Scientist: The starting design is an 81-residue minibinder against a bacterial ribonuclease H.

Target sequence: MIGEKTRIVDIFTDGACSGNPGPGGYGALLKYGDAIKEISGYASDTTNNRMEMMAVIEALRQLKRSCRVNIYTDSKYVMKGMTEWLPRWIRRNWINSKKMPVVNRDLWEEIMGLSKPHQIEWNWVKGHQGHPENERCDQLAKNALMEGKKNLITNTPQNDKAESIKNIA

Starting binder: SFLTEEEQKELEKLRNEYAKIVAKKSSEGVDEEEIAAEEQEYIALELSKAKNAKDARKIYEELLKQLKALVAKIEKEEAEQ

Computed backbone of the complex, before any changes:
């Protein structure tokens, strides 16, 4: 930090998938003070866990500088992967307890790389327990999924970019 | 999903049996949750490669064969101890 106060950002994430595997969507909400930014996106052939991870990845990509980041997820997969399993996987050269290559290594490495400039705290939230920000992320993910499915018939680059819902506040 | 509900349930049953047997036989702190999560995601990612229902059924049959073989191998090793 060069003469500036550390930014504290709250990030809320959710993923949705129609079937597993199937088409999916992700949503994230970033809060910095009173500022709110929402992002979402679609993937045609994915898993629920990959969408949960993509929500985190795309949210971290929004950060322009080193931050203290509180990440809130209802994904035990993301939570346990980042807080419990990742150190062991790295030591074992990405071989899991089944003696097989770790699944989703590509996304685990992306989260790890994007996390490096930041001080991150991971917070598990029980889904559907009245957490407004995570409920909003669920809606963002589901809306992105619905919009992505509608556009499949065209096969146009309309889905090249994740579409953001504009700030409501 | 390309798979029927019955096919999905059969994979889930075998995955759970596999994770349980591996955790029971583990001699060194094997994390049953990690095994279950990794197997579940592996199955999903293999099925995500399917381009149509015919392709998905081929992948399903191979996954089922692999899981049955793994469970049988572990059970044989347990009986020999």
């Amino acid at each position: 930090m060069i003469g500036e106060k550390t930014r504290i950002v709250d990030i809320f994430t959710d993923g949705a998938c129609s079937g597993n595997p199937g088409p999916g969507g992700y949503g994230a909400l970033l809060k910095y003070g009173d500022a709110i930014k929402e992002i979402s996106g679609y993937a045609s052939d994915t898993t629920n866990n990959r969408m949960e991870m993509m929500a985190v990845i795309e949210a971290l990509r929004q950060l322009k500088r080193s931050c203290r980041v509180n990440i809130y997820t209802d994904s035990k997969y993301v939570m346990k992967g980042m807080t419990e399993w990742l150190p062991r996987w790295i030591r074992r050269n990405w071989i899991n307890s089944k003696k097989m290559p770790v699944v989703n290594r590509d996304l685990w490495e992306e989260i790890m790389g994007l996390s490096k400039p930041h001080q991150i705290e991971w917070n598990w939230v029980k889904g559907h327990q009245g957490h407004p920000e995570n409920e909003r992320c669920d809606q963002l993910a589901k809306n992105a999924l619905m919009e992505g499915k509608k556009n499949l018939i065209t096969n146009t680059p309309q889905n090249d970019k994740a579409e953001s819902i504009k700030n409501i506040a | 999903s390309f798979l029927t509900e019955e096919e999905q349930k059969e994979l889930e049953k075998l995955r759970n049996e596999y994770a349980k047997i591996v955790a029971k036989k583990s001699s060194e702190g094997v994390d049953e949750e990690e095994i279950a999560a990794e197997e579940q995601e592996y199955i999903a990612l293999e099925l995500s490669k399917a381009k149509n229902a015919k392709d998905a059924r081929k992948i399903y049959e191979e996954l089922l064969k692999q899981l049955k073989a793994l469970v049988a191998k572990i059970e044989k090793e347990e009986a020999e101890q």

How does it sit?

Colleague: All structures and outcomes here are computed, and none has been checked by experiment. The binder lies mainly on its second helix. At one end, its E33 pairs with the target's K80, while its E34 rests against target W85, W89 and S97 and forms a salt bridge with R88. Midway, binder E38 and E41 hydrogen-bond to target side chains and backbone, and binder Y18 and E39 meet target K98. At the other end, binder A44, L45, L47 and S48 cover target N20, P21, T47 and V103.

Scientist: Each step is compared with the parent, the best design so far. What does S48M do in helix 2?

Colleague: Predicted binding is unchanged. Serine touches the target's P21, and the longer methionine also reaches target D45 and T46. Binder Y42 gains contact with target V103, but losses elsewhere, including binder E34's salt bridge, may offset this. The starting design remains the parent.

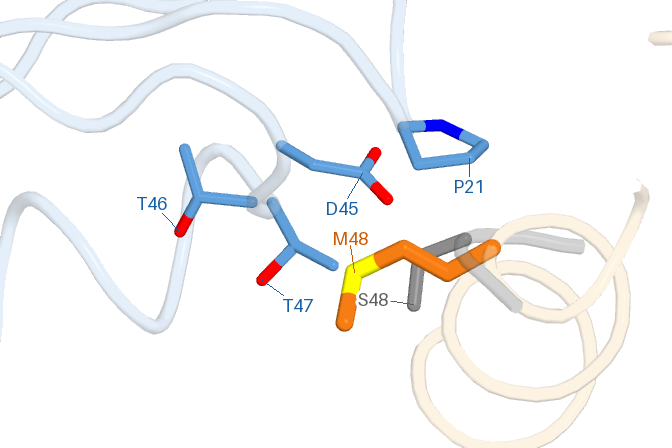
S48M beside target P21, D45, T46 and T47, with the old side chain gray, the new one orange and target residues blue. Only one of the repeated predictions is pictured each time, with dashes for its possible hydrogen bonds; the description keeps to bonds found in a majority of the models.

Scientist: And D31R/E39V, in the loop before helix 2 and the helix itself?

Colleague: The pair is predicted to impair binding severely, leaving no reliable pose. Binder D31 hydrogen-bonds to target W85, despite the like charge of target E84 nearby, and binder E39 pairs with target K98. Arginine might suit E84 but cannot accept that hydrogen bond, and valine cannot form a salt bridge. Either could be responsible.

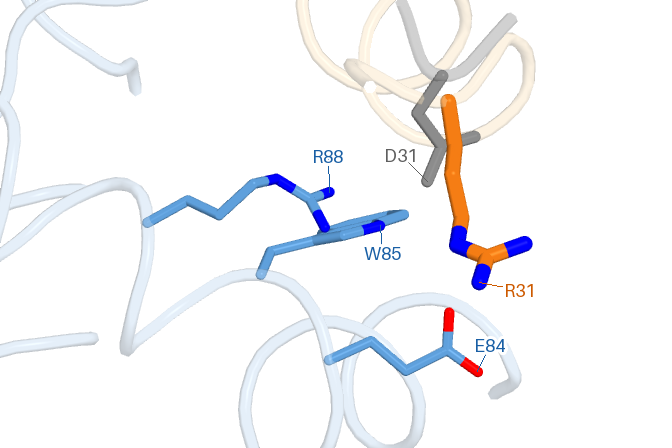
D31R with target E84, W85 and R88.

Scientist: What about E41D/Y42P, midway along helix 2?

Colleague: It ranks far worse, with no dependable placement. Binder E41 hydrogen-bonds to the target's T47, N49 and N104, and the shorter aspartate may not reach them. Binder Y42 only grazes target V103, but proline could distort the helix. The two effects can't be separated.

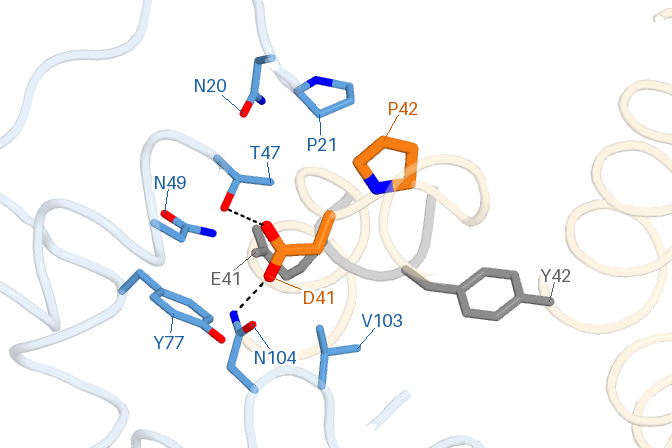
E41D/Y42P with target N20, P21, T47, N49, Y77, V103 and N104.

Scientist: How does E38V fare, a turn earlier?

Colleague: Computed binding goes down sharply, and the pose becomes uncertain. The glutamate lies against target W89 and V102 and hydrogen-bonds to N96 and the backbone of V103. Valine is short and nonpolar, so it presumably leaves those polar partners unsatisfied.

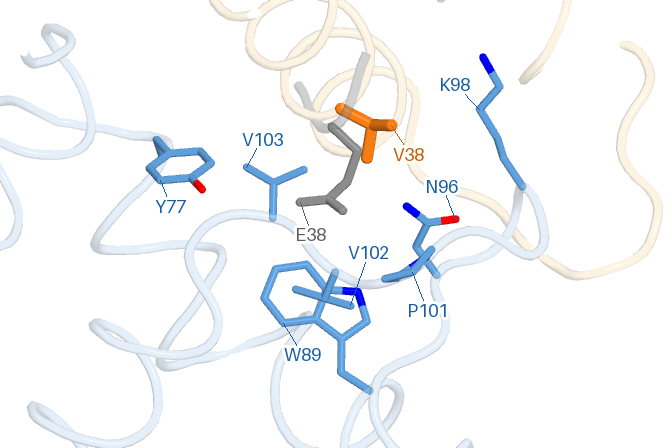
E38V with target Y77, W89, N96, K98, P101, V102 and V103.

Scientist: And E34T/E41L, both on that helix?

Colleague: This is expected to hurt badly, and no convincing complex emerges. Threonine probably falls short of E34's partners, the target's R88, W89 and S97. Leucine has no polar tip to replace E41's hydrogen bonds. Either loss might be enough.

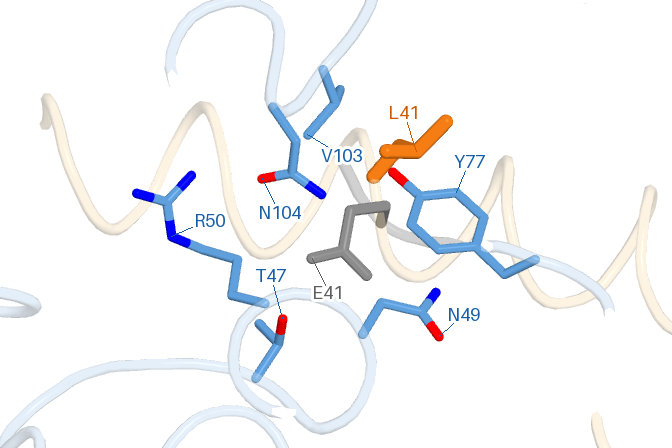
E41L with target T47, N49, R50, Y77, V103 and N104.

Scientist: What happens with E38R?

Colleague: Predicted binding is greatly reduced, without a trustworthy pose. Arginine is long and polar, but it donates hydrogen bonds where glutamate accepts them. It is likely a poor match for the backbone of target V103, and may be too bulky.

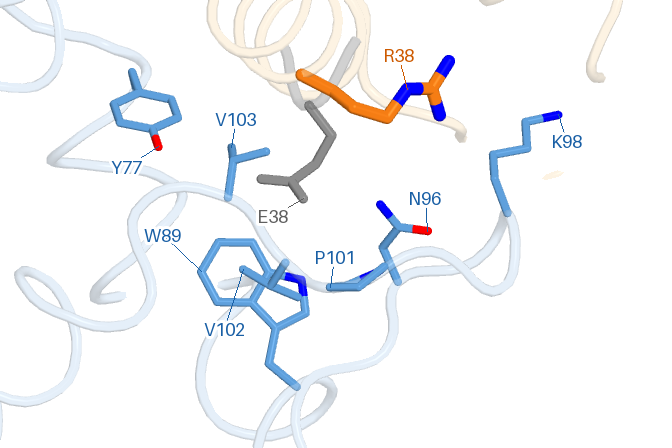
E38R with target Y77, W89, N96, K98, P101, V102 and V103.

Scientist: And E38Q?

Colleague: It ranks level with the parent, which stays. Glutamine keeps glutamate's packing and its hydrogen bonds to target N96 and V103, though binder I35 and L45 lose some contact. Taken with valine and arginine, this suggests the position needs the right length and a hydrogen-bond acceptor, while the charge is optional.

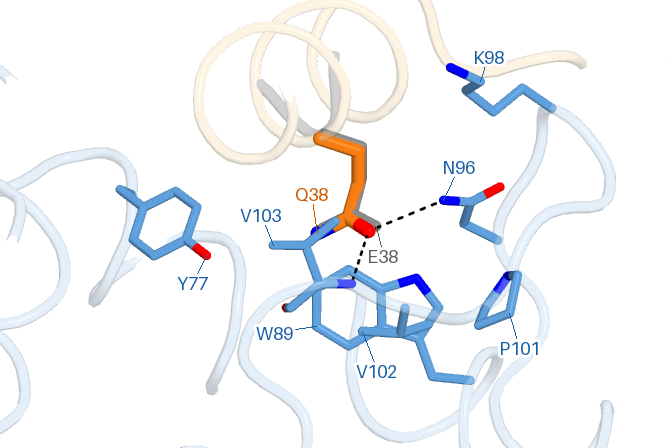
E38Q with target Y77, W89, N96, K98, P101, V102 and V103.

Scientist: Further along helix 2, what does A44D do?

Colleague: Computed binding holds steady. Alanine packs against target N20 and T47, and aspartate trades that for a hydrogen bond to N20. Binder E34's salt bridge also disappears. The new bond seems only to make up for the losses, so the substitution isn't kept.

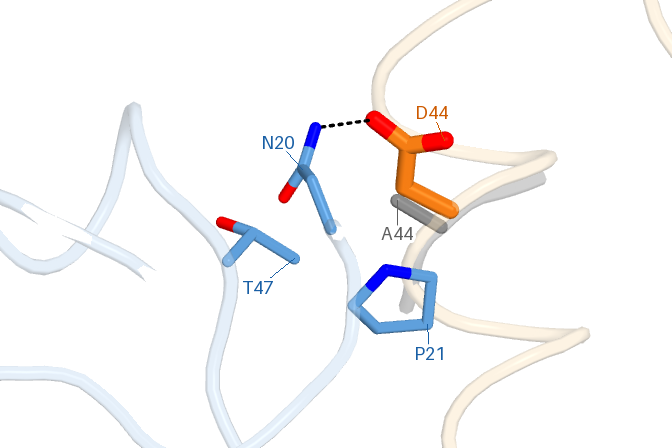
A44D with target N20, P21 and T47.

Scientist: How about E33R, near the start of that helix?

Colleague: It is expected to make little difference. The salt bridge with target K80 becomes a meeting of like charges, yet arginine still packs against the lysine. That bridge appears dispensable, perhaps because flexible side chains can hold their charges apart. The parent stays.

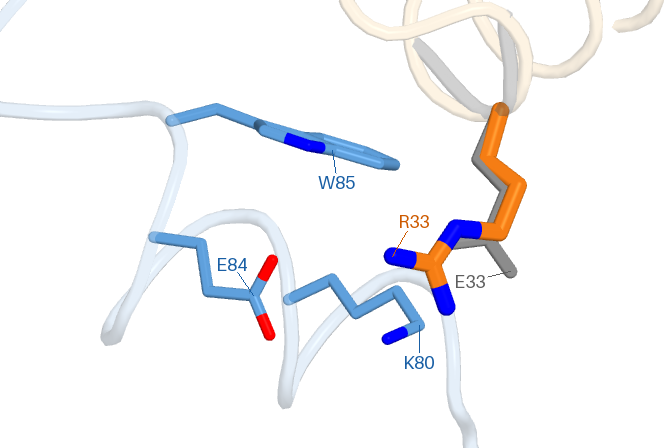
E33R with target K80, E84 and W85.

Scientist: And next door, E34W?

Colleague: That ranks far worse, with no credible pose. Tryptophan might seem suited to the target's W85 and W89, but glutamate also accepts a hydrogen bond from W89 and pairs with R88. A bulky ring can do neither, and may crowd the site.

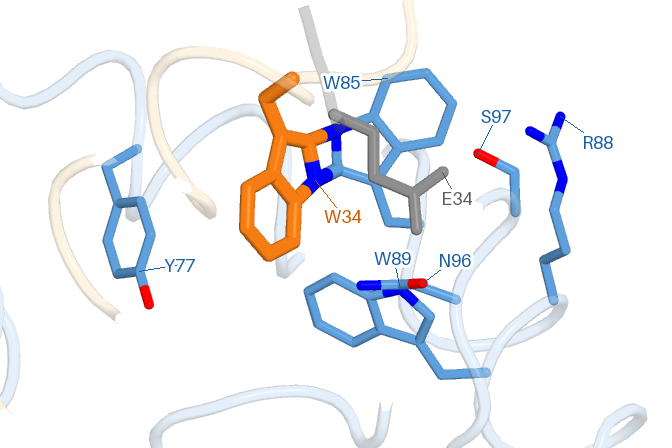
E34W with target Y77, W85, R88, W89, N96 and S97.

Scientist: What about S1V/A44Y, at the N-terminus and in helix 2?

Colleague: Predicted binding stays about the same. Valine packs on target G19, where serine only brushes nearby residues, and tyrosine adds target P21 to alanine's contacts. Meanwhile binder E41 gains packing on target Y77 but loses it on T47 and N104. There is evidently room for a large ring, but neither substitution is carried forward.

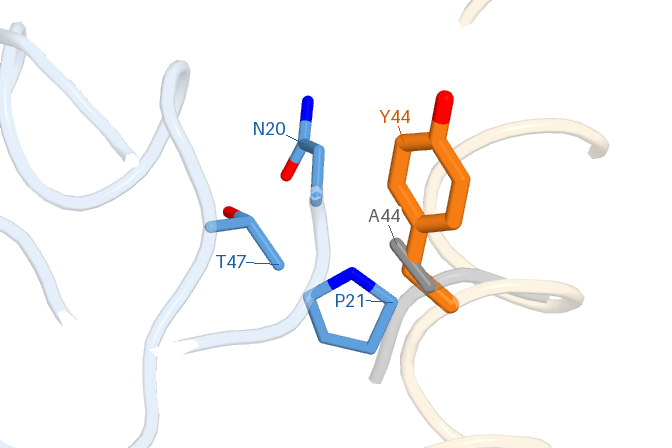
A44Y with target N20, P21 and T47.

Scientist: And L47W, toward the end of helix 2?

Colleague: It is predicted to impair binding. Tryptophan touches target P21 just as leucine does, finding no new partner, and binder E34's salt bridge is lost. That bridge also vanishes in neutral steps, so the contacts don't fully explain the drop.

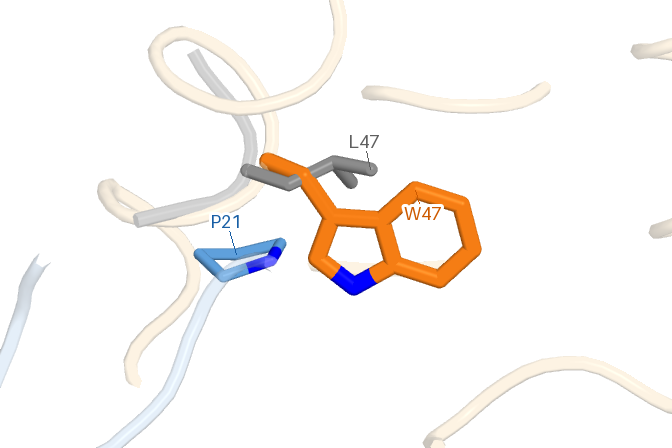
L47W with target P21.

Scientist: What comes of E10Q/E28D, in helix 1 and the following loop?

Colleague: The pair is expected to help, and it becomes the parent. Neither glutamate has a lasting target contact, nor does the new glutamine, but D28 forms a salt bridge with target R92. Binder E41 shifts its packing from target T47 to Y77, and binder E34 and I35 lose some contact. The new bridge is a plausible cause, though neither substitution is tested alone.

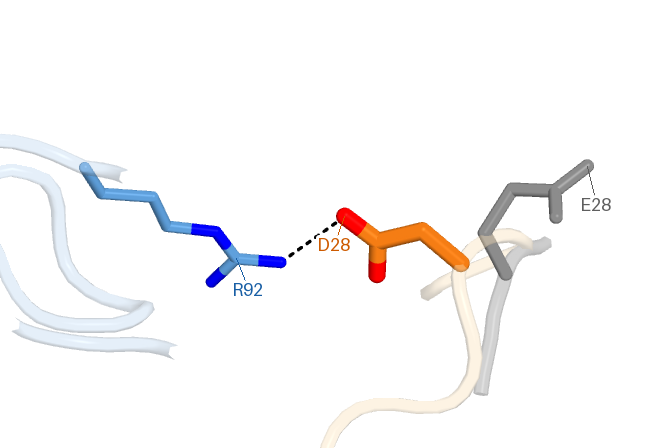
E28D with target R92.

Scientist: On that parent, what does S48D do?

Colleague: Computed binding drops steeply, and the binder has no reliable placement. Serine sits against target P21, and methionine here reaches target D45 without a predicted penalty. An aspartate would bring negative charge near D45, so repulsion is a likelier explanation than size.

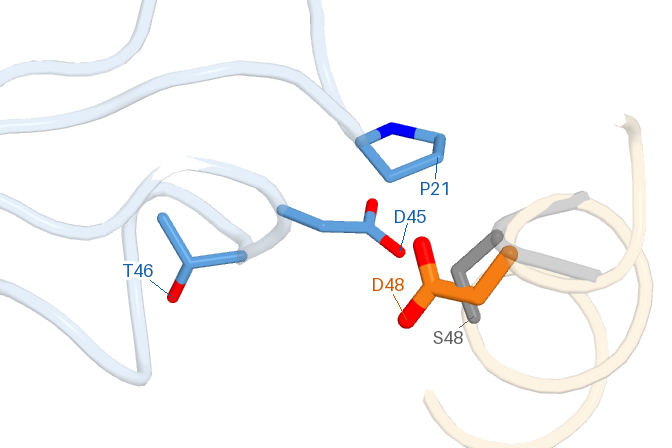
S48D laid onto the earlier design's pose, with target P21, D45 and T46.

Scientist: And A44N in helix 2?

Colleague: It ranks better and is carried forward. In this parent, alanine only skims target N20, P21 and T47, whereas asparagine packs on T47. Farther away, binder Y18 hydrogen-bonds to target S97, and binder V30 and the backbone of G29 engage target R88. Binder D31 loses its hydrogen bond, and E38 some packing. The gain may come from this resettling as much as from asparagine's own contact.

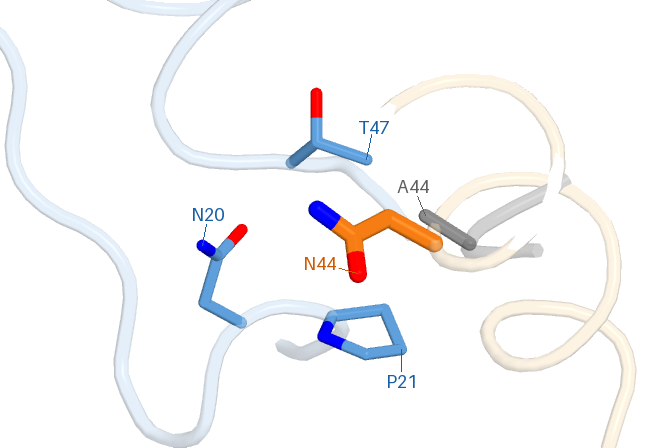
A44N with target N20, P21 and T47.

Scientist: What about V30A, in the loop before helix 2?

Colleague: Predicted binding is reduced. Valine packs against target R88, which alanine hardly reaches. Binder E38 regains contact with target W89, apparently without compensating. Arginine's stem offers nonpolar surface, and covering it seems worthwhile, so valine stays.

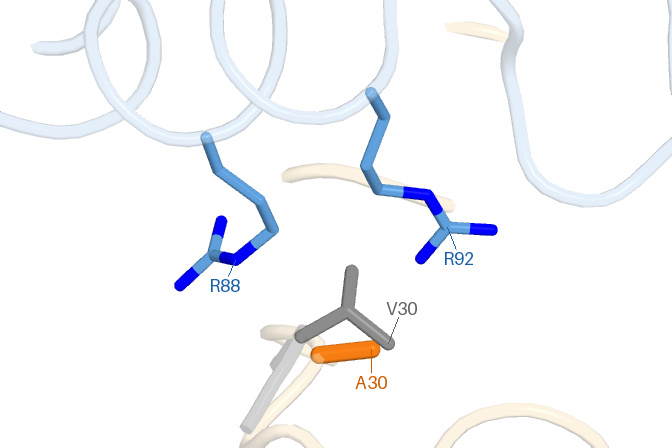
V30A with target R88 and R92.

Scientist: And G29P in the same loop?

Colleague: It ranks worse. Glycine's backbone hydrogen bond to target R88 disappears, and proline makes no steady contact. Binder D28 and V30 lose their packing, and Y18 its hydrogen bond, although binder E34 and I35 gain contacts with target S97. Proline's rigid ring probably prevents a loop shape that glycine allows.

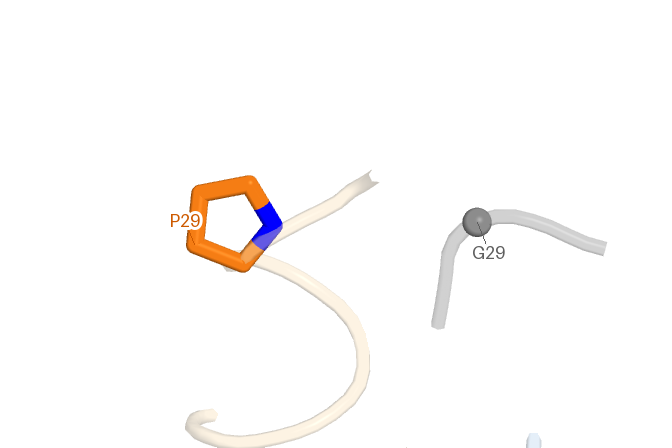
G29P, with the old binder laid onto the new pose and no target residue close enough to draw.

Scientist: What does F2P do, near the N-terminus?

Colleague: It is predicted to improve binding, and it is kept. Phenylalanine has no persistent target contact, while proline packs against target P21, as binder N44 now does too. In this terminal loop, a compact, rigid ring may help the chain settle against the target.

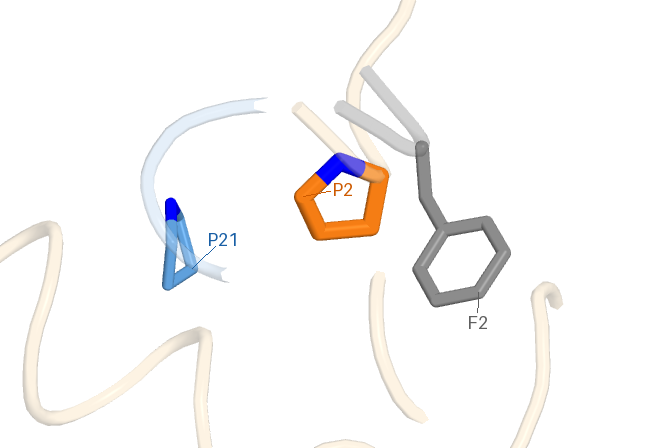
F2P with target P21.

Scientist: Which design comes out best overall?

Colleague: The one carrying F2P/E10Q/E28D/A44N. It ranks far better than the start, and its interface is confidently predicted.

Final binder: SPLTEEEQKQLEKLRNEYAKIVAKKSSDGVDEEEIAAEEQEYINLELSKAKNAKDARKIYEELLKQLKALVAKIEKEEAEQ

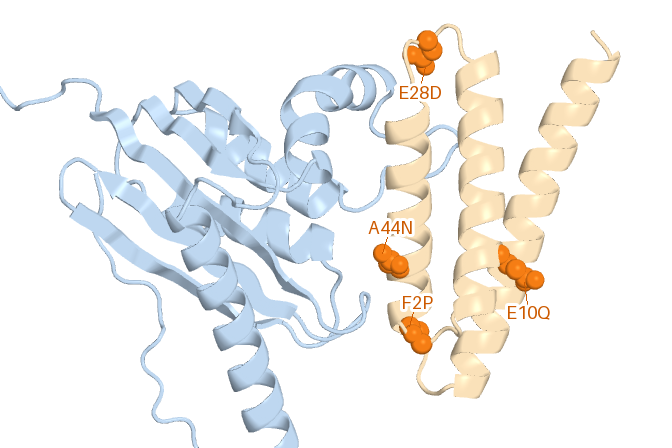
The whole final complex, with the target pale blue, the binder pale orange and side chains that differ from the start as orange spheres.

Scientist: So what does this target want from a binder?

Colleague: The predictions favor a helix with a polar core at binder positions 34, 38 and 41. Glutamate suits 34, facing target W85, R88 and W89. Glutamate or glutamine suits 38, reaching target N96 and the V103 backbone. Glutamate at 41 bonds to target T47, N49 and N104, though its replacements are only tested alongside other substitutions. The same caveat applies to keeping binder D31 and E39.

The favored gains lie around that core. In the binder's loop, aspartate at 28 pairs with target R92, while glycine at 29 and valine at 30 hold target R88. At the other end, proline at 2, asparagine at 44 and leucine at 47 gather around target P21. Binder position 33 tolerates charge reversal, and 48 accepts serine or methionine.

The predictions argue against tryptophan at binder 34 or 47, valine or arginine at 38, aspartate at 48, proline at 29 and alanine at 30. They favor preserving the core's reach and hydrogen bonds, then fitting the edges with modestly sized side chains.